Biochemist: The target is THUMP domain-containing protein 1 from Mesangiospermae, possibly just one domain of it.

Target sequence: MGASQRRFGNLDSGCNGVVFVQMRKKDGDPSPKEIVQHMMTSAASTRKHMSRFILRVLPVEATCYASEEEISIAIKPLVEQYFPVETQNPKKFAVLYEARSNTGIDRMKIINSVAKSVPGPHKVDLSNPDMTIVVQIVKVKFYFPCYNHNLNILVLMTVCLIGFLEKYKELAKYNLRQLTSPK

Starting minibinder: MSRDIFSVLDELLRSLPGGSPEEVREAAEEFLRENFFRGVYVLVEVDPEVVEKLAKEERDEDDDAINKVKRREREEILELLEEFFSPPFTVVNQ

In silico complex, binder last:
């Protein structure tokens, strides 16, 4: 597969402890959710060592600024996809909130906003969810040249990263090191 | 070949007439809102202690030891993700 056909590239985000990978997704490709779930299922089944660097691997299908309104807009098409109103198999779901730094954001407002976006007949179940919606708040740093003044400009963004994860607890919260560790 | 959003942004910033640092920042923020938030990603948490340990083991006169290890980290992560993009994932019969 040539370099132009690679699907994944690293984005330099300036966030310590995190590698932020962009997927160049084309029509017909599996989603980040499917790819990461395949990785975790394989890790759990084989328990073969895969990386000395990696702790967790989390799919991210929606990104936005970290506000209630932006989050609701960003997840709407995904909620419609994963939580169809007309279904014979209602899903149990949980919403988890993880901030990687002190953000000043009211976590319960975010959690409630996401939970309210999921329509009936689907219901919250923190004990045994079919789907866990993981909401992460991350401060990312971007440096850009200001060519007219021969200096670099720092853009600091507090962004929200949202993923939809199946079997979250069963797959050790998508912790690859834990899944492949001896018991 | 898909375009890196930072390459597109660089072209935009080079074309920005007479921009003060504030105007450049605002243009970059607007561009990122329109382009960064339309993407899909994988977030990989890594163990910074492993990077530090391996950087010490380099014992290289090169002051760039941590960056060398981080480049290796990034390449290993990308290679792993590419591996799971391919079969048997695509065998799902319809």
């Amino acid at each position: 597969m040539g370099a132009s056909q690679r699907r994944f590239g690293n984005l330099d985000s300036g966030c310590n402890g995190v590698v932020f990978v962009q997927m160049r997704k084309k029509d017909g490709d599996p989603s980040p959710k499917e790819i990461v779930q395949h990785m975790m299922t394989s890790a759990a089944s084989t328990r073969k060592h895969m990386s000395r660097f990696i702790l967790r691997v989390l799919p991210v299908e929606a990104t936005c600024y970290a506000s209630e309104e932006e989050i609701s807009i960003a997840i709407k098409p995904l909620v419609e996809q994963y939580f169809p109103v007309e279904t014979q198999n209602p899903k149990k779901f949980a919403v988890l909130y993880e901030a990687r730094s002190n953000t000043g954001i009211d976590r319960m407002k975010i959690i409630n906003s996401v939970a309210k976006s999921v329509p009936g007949p689907h219901k919250v179940d923190l004990s045994n969810p079919d789907m866990t919606i993981v909401v992460q708040i991350v401060k990312v740093k971007f440096y850009f040249p200001c060519y007219n003044h021969n200096l670099n400009i720092l853009v600091l963004m507090t962004v929200c990263l949202i993923g939809f994860l199946e079997k979250y607890k069963e797959l050790a919260k998508y912790n690859l090191r834990q899944l492949t560790s001896p018991k | 070949m898909s375009r890196d959003i930072f390459s597109v942004l660089d072209e935009l910033l080079r074309s920005l007439p007479g921009g003060s640092p504030e105007e450049v920042r605002e243009a970059a923020e607007e561009f990122l809102r329109e382009n960064f938030f339309r993407g899909v990603y994988v977030l990989v948490e890594v163990d910074p202690e492993v990077v530090e340990k391996l950087a010490k083991e380099e014992r290289d006169e090169d002051d760039d030891a941590i960056n060398k290890v981080k480049r290796r980290e990034r390449e290993e992560i990308l290679e792993l993700l590419e591996e799971f993009f391919s079969p048997p994932f695509t065998v799902v019969n319809q």

Structural biologist: Every structure and binding effect here is computed, not measured.

Biochemist: The first step is p.Asp10Glu, in the binder's first helix. Is it worth synthesizing for tighter binding?

Structural biologist: Probably not; predicted binding looks unchanged. Asp10 hydrogen-bonds to the target's Tyr147, while the longer glutamate only grazes it, so that bond seems dispensable. The starting design remains the baseline.

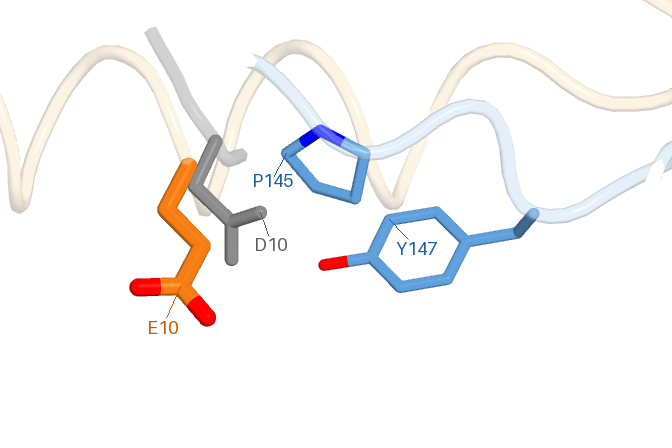
p.Asp10Glu near target Pro145 and Tyr147, with the old side chain gray, the new one orange and target residues blue. Here and below, any dashes link polar atoms that lie close in one sampled model; only those that persist from model to model count as bonds in the text.

Biochemist: Could p.Phe36Val, p.Glu45Gln, p.Val69Arg and p.Glu73Lys together cost the binder some grip?

Structural biologist: Yes, the modelled grip loosens, and the pose shifts. In helix 2, valine loses Phe36's hydrophobic contacts with target Leu11, Phe20, Phe142 and Val159. On the binder's strand, neutral Gln45 trades salt bridges to target Arg56 and Arg100 for a hydrogen bond to Arg100. In helix 4, Arg69 leaves target Phe53, though Lys73 still touches it. Any of these could contribute, and none is kept.

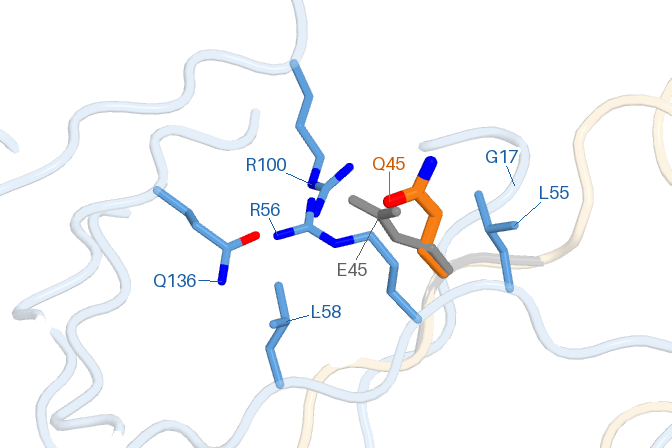
p.Glu45Gln with target Leu55, Arg56 and Arg100.

Biochemist: Does binding rise after p.Phe85Tyr, in helix 4?

Structural biologist: No, it stays about flat in the prediction. The ring keeps its place among target Arg7, Met23, Asp29, Pro30 and Ile35, and the hydroxyl adds hydrogen bonds to Arg7 and Asp29. These may merely replace bonds to water. Phenylalanine stays.

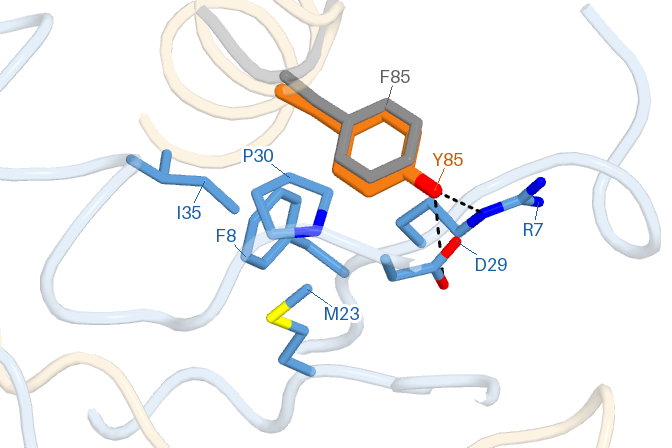
p.Phe85Tyr among target Arg7, Met23, Asp29 and Pro30.

Biochemist: Is combining p.Asp10Glu, p.Arg33Glu, p.Tyr41Ala and p.Leu43Ile harmful or helpful?

Structural biologist: Neither, by the computed result, so the baseline stands. Glu10 retains the bond to target Tyr147, and Glu33, in helix 2, adds one to target Tyr65. On the strand, Ala41 gives up the ring's contacts with target Leu11, Phe20 and Gln22 but still pairs through its backbone. Ile43 reaches beyond target Val18 to Phe20 and Val60, so gains may offset losses.

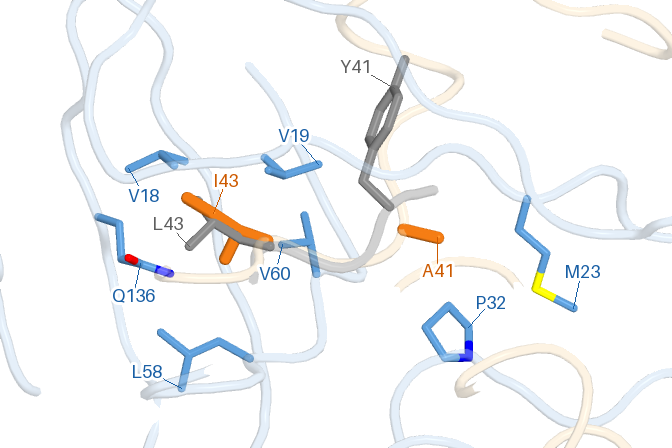
p.Leu43Ile and p.Tyr41Ala with target Val18, Met23, Pro32 and Val60.

Biochemist: Would p.Leu43Glu alone help or hurt the interaction?

Structural biologist: It is predicted to hurt badly, and is dropped. Leu43 lies against target Val18 and pairs with Leu58's backbone. Glu43 instead takes over the binder's Glu45 role, forming salt bridges to target Arg56 and Arg100. The pose moves, and binder Phe36 loses much of its hydrophobic seat. The strand apparently slips out of register rather than bury a charge.

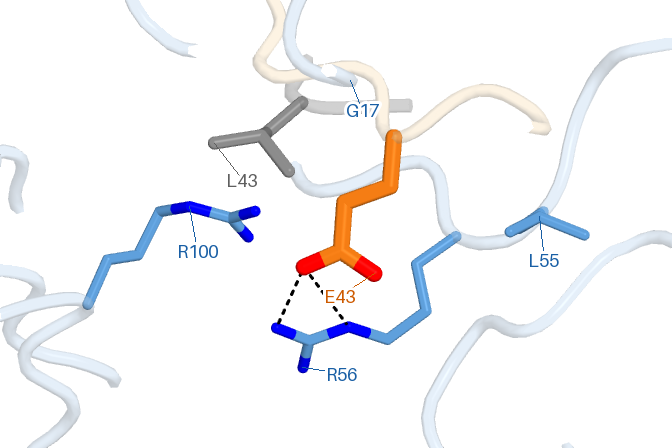
p.Leu43Glu near target Arg56 and Arg100, with the old binder laid onto the new pose.

Biochemist: How does p.Tyr41Phe compare with the baseline in affinity?

Structural biologist: It is a close match in the models. Without the hydroxyl, the ring keeps target Val21, Gln22 and the backbone bond to Val60, but leaves Leu11, Phe20 and Thr63. Those contacts seem unnecessary here. Tyrosine remains.

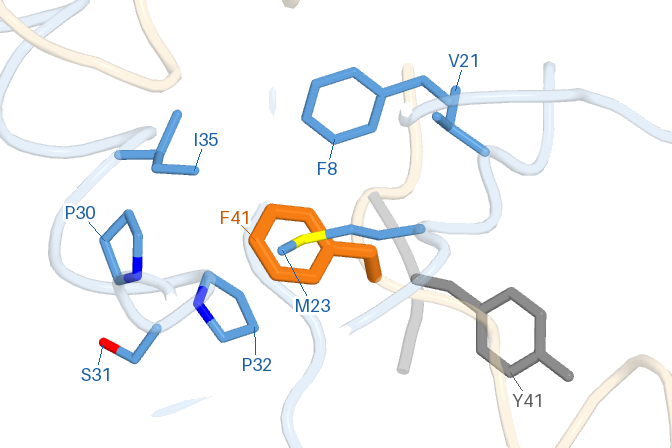
p.Tyr41Phe near target Val21, Met23 and Pro32.

Biochemist: Is p.Arg33Met worth making for a tighter binder?

Structural biologist: Probably not; expected binding barely moves, so arginine stays. Both long side chains rest against target Tyr65, suggesting that this contact needs no positive charge.

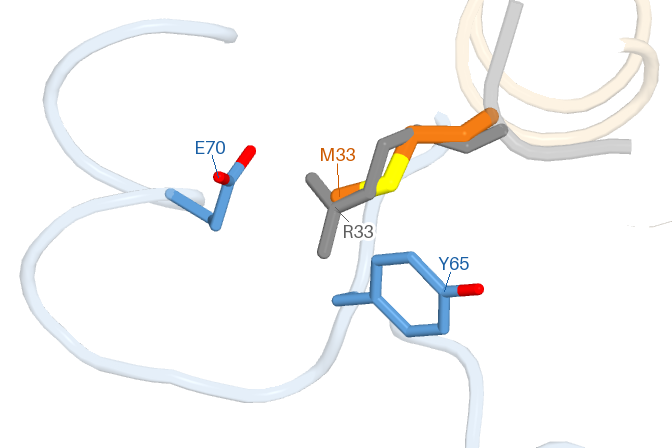
p.Arg33Met beside target Tyr65 and Glu70.

Biochemist: Could p.Phe6Tyr, p.Leu32Thr, p.Glu45Asp and p.Pro48Asp together weaken the grip?

Structural biologist: No, the predicted grip tightens, and this becomes the baseline. In helix 1, Tyr6 keeps target Leu11 and adds a hydrogen bond to Asp12's backbone. In helix 2, the smaller Thr32 leaves target Phe142, Phe144 and Val155, keeps Met157 and meets Tyr65, while binder Phe31 gains Phe142. Asp45 preserves the salt bridges to target Arg56 and Arg100 but no longer sits near Glu98, perhaps easing repulsion. Asp48, in helix 3, just brushes target Gly17. No single mutation can take the credit.

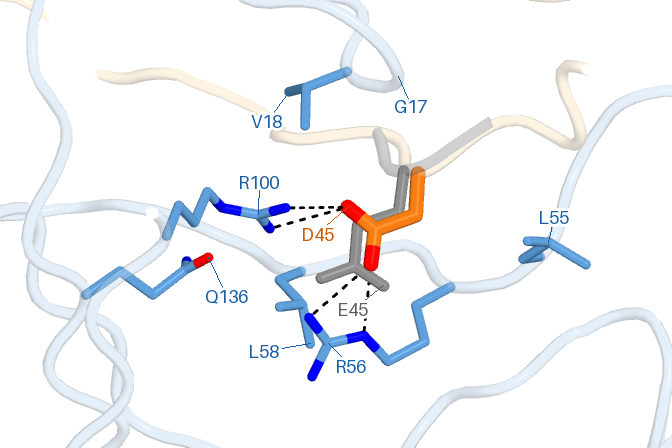
p.Glu45Asp with target Leu55, Arg56 and Arg100.

Biochemist: Does p.Ile5Leu, in helix 1, raise binding?

Structural biologist: No, computed binding stays level. Either isomer touches target Leu11 and Gln22 and bonds to Gln22 through its backbone, so branching seems to matter little. Isoleucine is retained.

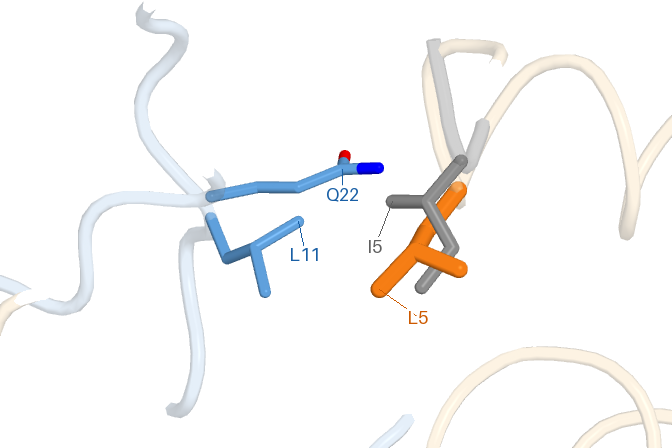
p.Ile5Leu beside target Leu11 and Gln22.

Biochemist: Are p.Val40Ser, p.Leu43Ile, p.Glu73Met and p.Glu76Asn harmful or helpful as a set?

Structural biologist: Apparently neither, in the prediction, and the baseline holds. Just before the strand, Ser40 sheds contacts with target Lys25 and Glu61 but keeps the backbone bond to Met23. Ile43 stays in hydrophobic surroundings, exchanging target Val18 for Val60. In helix 4, Met73 and Asn76 still touch target Phe53, with Asn76 replacing a salt bridge to Arg52 with a hydrogen bond to Ser51. Preserved strand pairing may explain the tolerance.

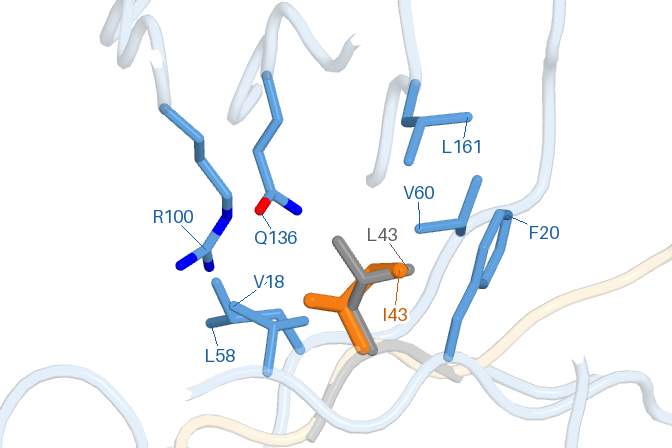
p.Leu43Ile among target Val18, Phe20, Val60 and Leu161.

Biochemist: Would p.Thr32Val, p.Arg33Lys, p.Val46Leu and p.Glu79Asp together help or hurt?

Structural biologist: Hurt, the models say, so they are left behind. Val32 swaps target Tyr65 and Met157 for Phe142 and Val155. Lys33 loses Tyr65 and the salt bridge that Arg33 makes with target Glu70 in this baseline. At the strand's end, Leu46 reaches target Val19 and Phe53, and in helix 4, Asp79 gains a salt bridge to target Arg6. The binder's N-terminus also loses bonds to target Gln22 and Arg24. The losses seem to dominate, but blame can't be assigned.

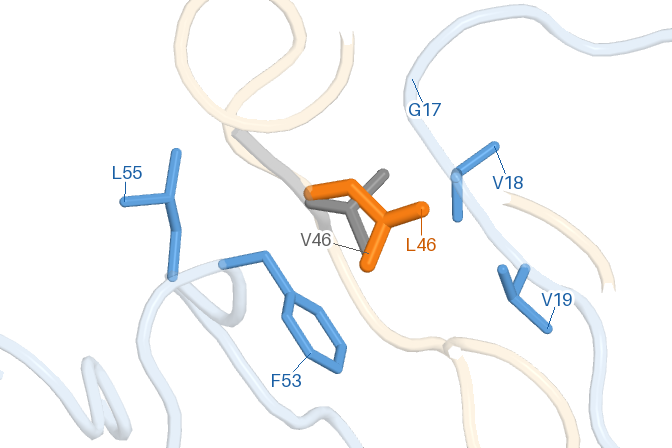
p.Val46Leu near target Gly17, Val19 and Phe53.

Biochemist: How does p.Asn35Val, in helix 2, measure up to the baseline?

Structural biologist: It outperforms it in predicted affinity and becomes the new baseline. Neither side chain makes lasting contact with the target, so direct contacts don't explain this. Elsewhere, binder Ser2 gains target Lys26 and binder Tyr6 gains target Phe142, hinting at an indirect effect.

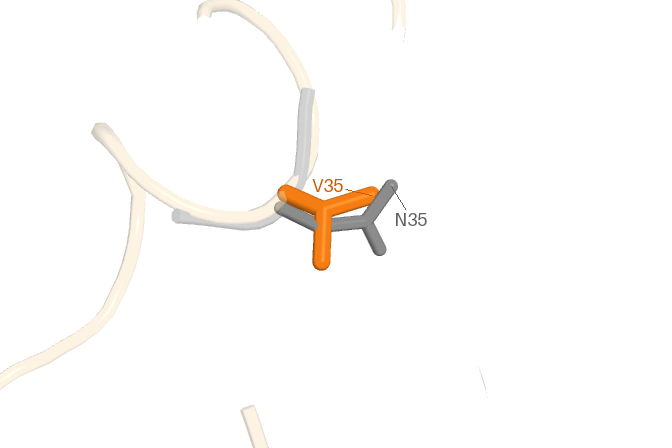
p.Asn35Val, with no target residue near enough to draw.

Biochemist: Would p.Tyr41Ser be worth synthesizing for tighter binding?

Structural biologist: No, it is expected to bind worse, so tyrosine stays. Serine keeps backbone pairing and bonds to target Met23's backbone, but loses the ring's contacts with Leu11 and Phe20. Binder residues 1 to 3 also lose their hold on target Gln22, Lys25 and Lys26. Alanine was tolerated earlier, alongside other mutations, so size alone isn't the explanation; polarity or the changed baseline may matter.

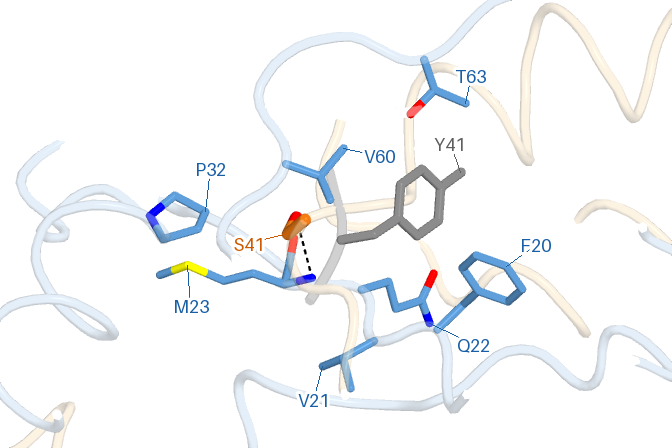
p.Tyr41Ser among target Phe20, Gln22, Met23 and Val60.

Biochemist: Could p.Arg3Tyr, p.Tyr41Phe, p.Val44Ala and p.Val46Trp together loosen the grip?

Structural biologist: Yes, the computed grip loosens sharply, and the set is discarded. In the N-terminal loop, Tyr3 loses the backbone bond to target Gln22. Phe41 leaves target Leu11, Phe20 and Val21, though that mutation was neutral alone earlier. On the strand, Ala44 loses target Ile54 and Val57, while bulky Trp46 meets the same target residues as valine: Gly17, Val19 and Phe53. A cavity beside a crowded site is plausible, but neither change is isolated.

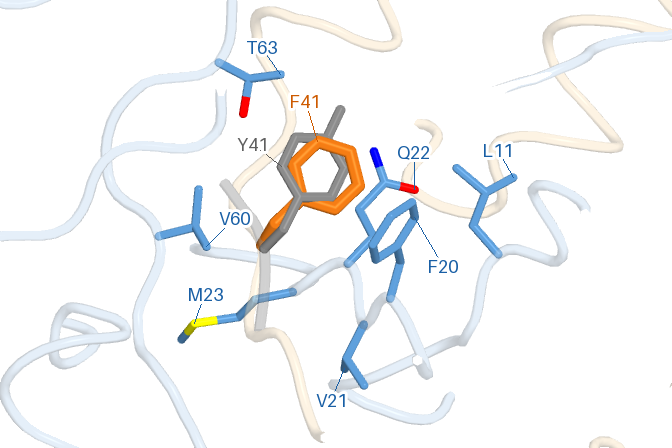
p.Tyr41Phe among target Leu11, Phe20, Gln22 and Val60.

Biochemist: Does binding go up with p.Arg33Ala?

Structural biologist: No, it falls in the prediction, and arginine is kept. Alanine still touches target Tyr65 but cannot form the salt bridge to Glu70, and the binder's N-terminal contacts again recede. Methionine and glutamate were tolerated in the starting design, which lacks that bridge, so arginine's value may depend on the baseline.

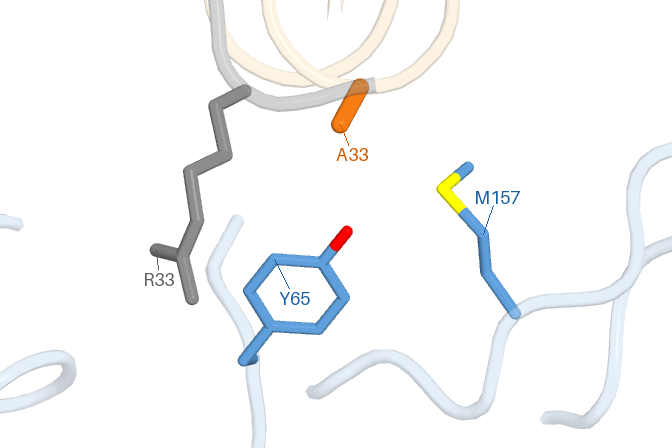
p.Arg33Ala near target Tyr65 and Met157, with the old binder laid onto the new pose.

Biochemist: Which design comes out best overall?

Structural biologist: The one carrying p.Phe6Tyr, p.Leu32Thr, p.Asn35Val, p.Glu45Asp and p.Pro48Asp. It is predicted to bind better than the start, with a confidently modelled interface.

Final sequence: MSRDIYSVLDELLRSLPGGSPEEVREAAEEFTREVFFRGVYVLVDVDDEVVEKLAKEERDEDDDAINKVKRREREEILELLEEFFSPPFTVVNQ

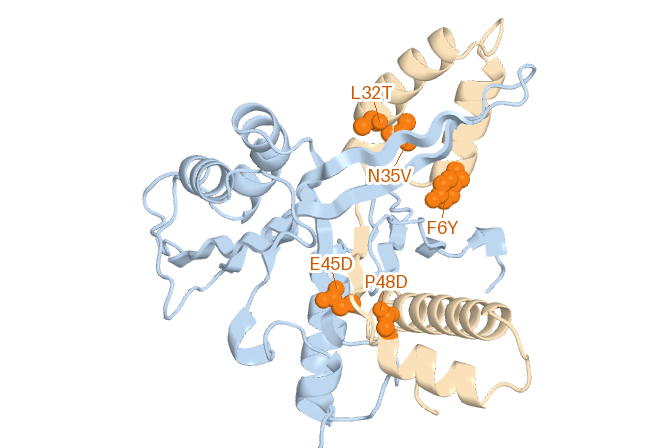
The whole final complex, target pale blue and binder pale orange, with side chains that differ from the start as orange spheres.

Biochemist: What does this target want from a binder?

Structural biologist: The predictions favor a strand, binder residues 41 to 46, paired with the target's backbone on both sides. That means an aromatic at 41, leucine or isoleucine at 43, valines at 44 and 46, and an acid at 45 facing target Arg56 and Arg100.

Around it, they favor binder Phe36 in the hydrophobic patch of target Phe20 and Phe142, Arg33 reaching target Glu70, an aromatic at 85, and an N-terminus lying along target Gln22 to Lys26. Valine at 35 helps in the models, as do Tyr6, Thr32, Asp45 and Asp48 as a group.

Above all, avoid an acid at 43. Serine at 41 and alanine at 33 also lower predicted binding, while shrinking 36 or 44 and enlarging 46 are suspect only from combined mutations.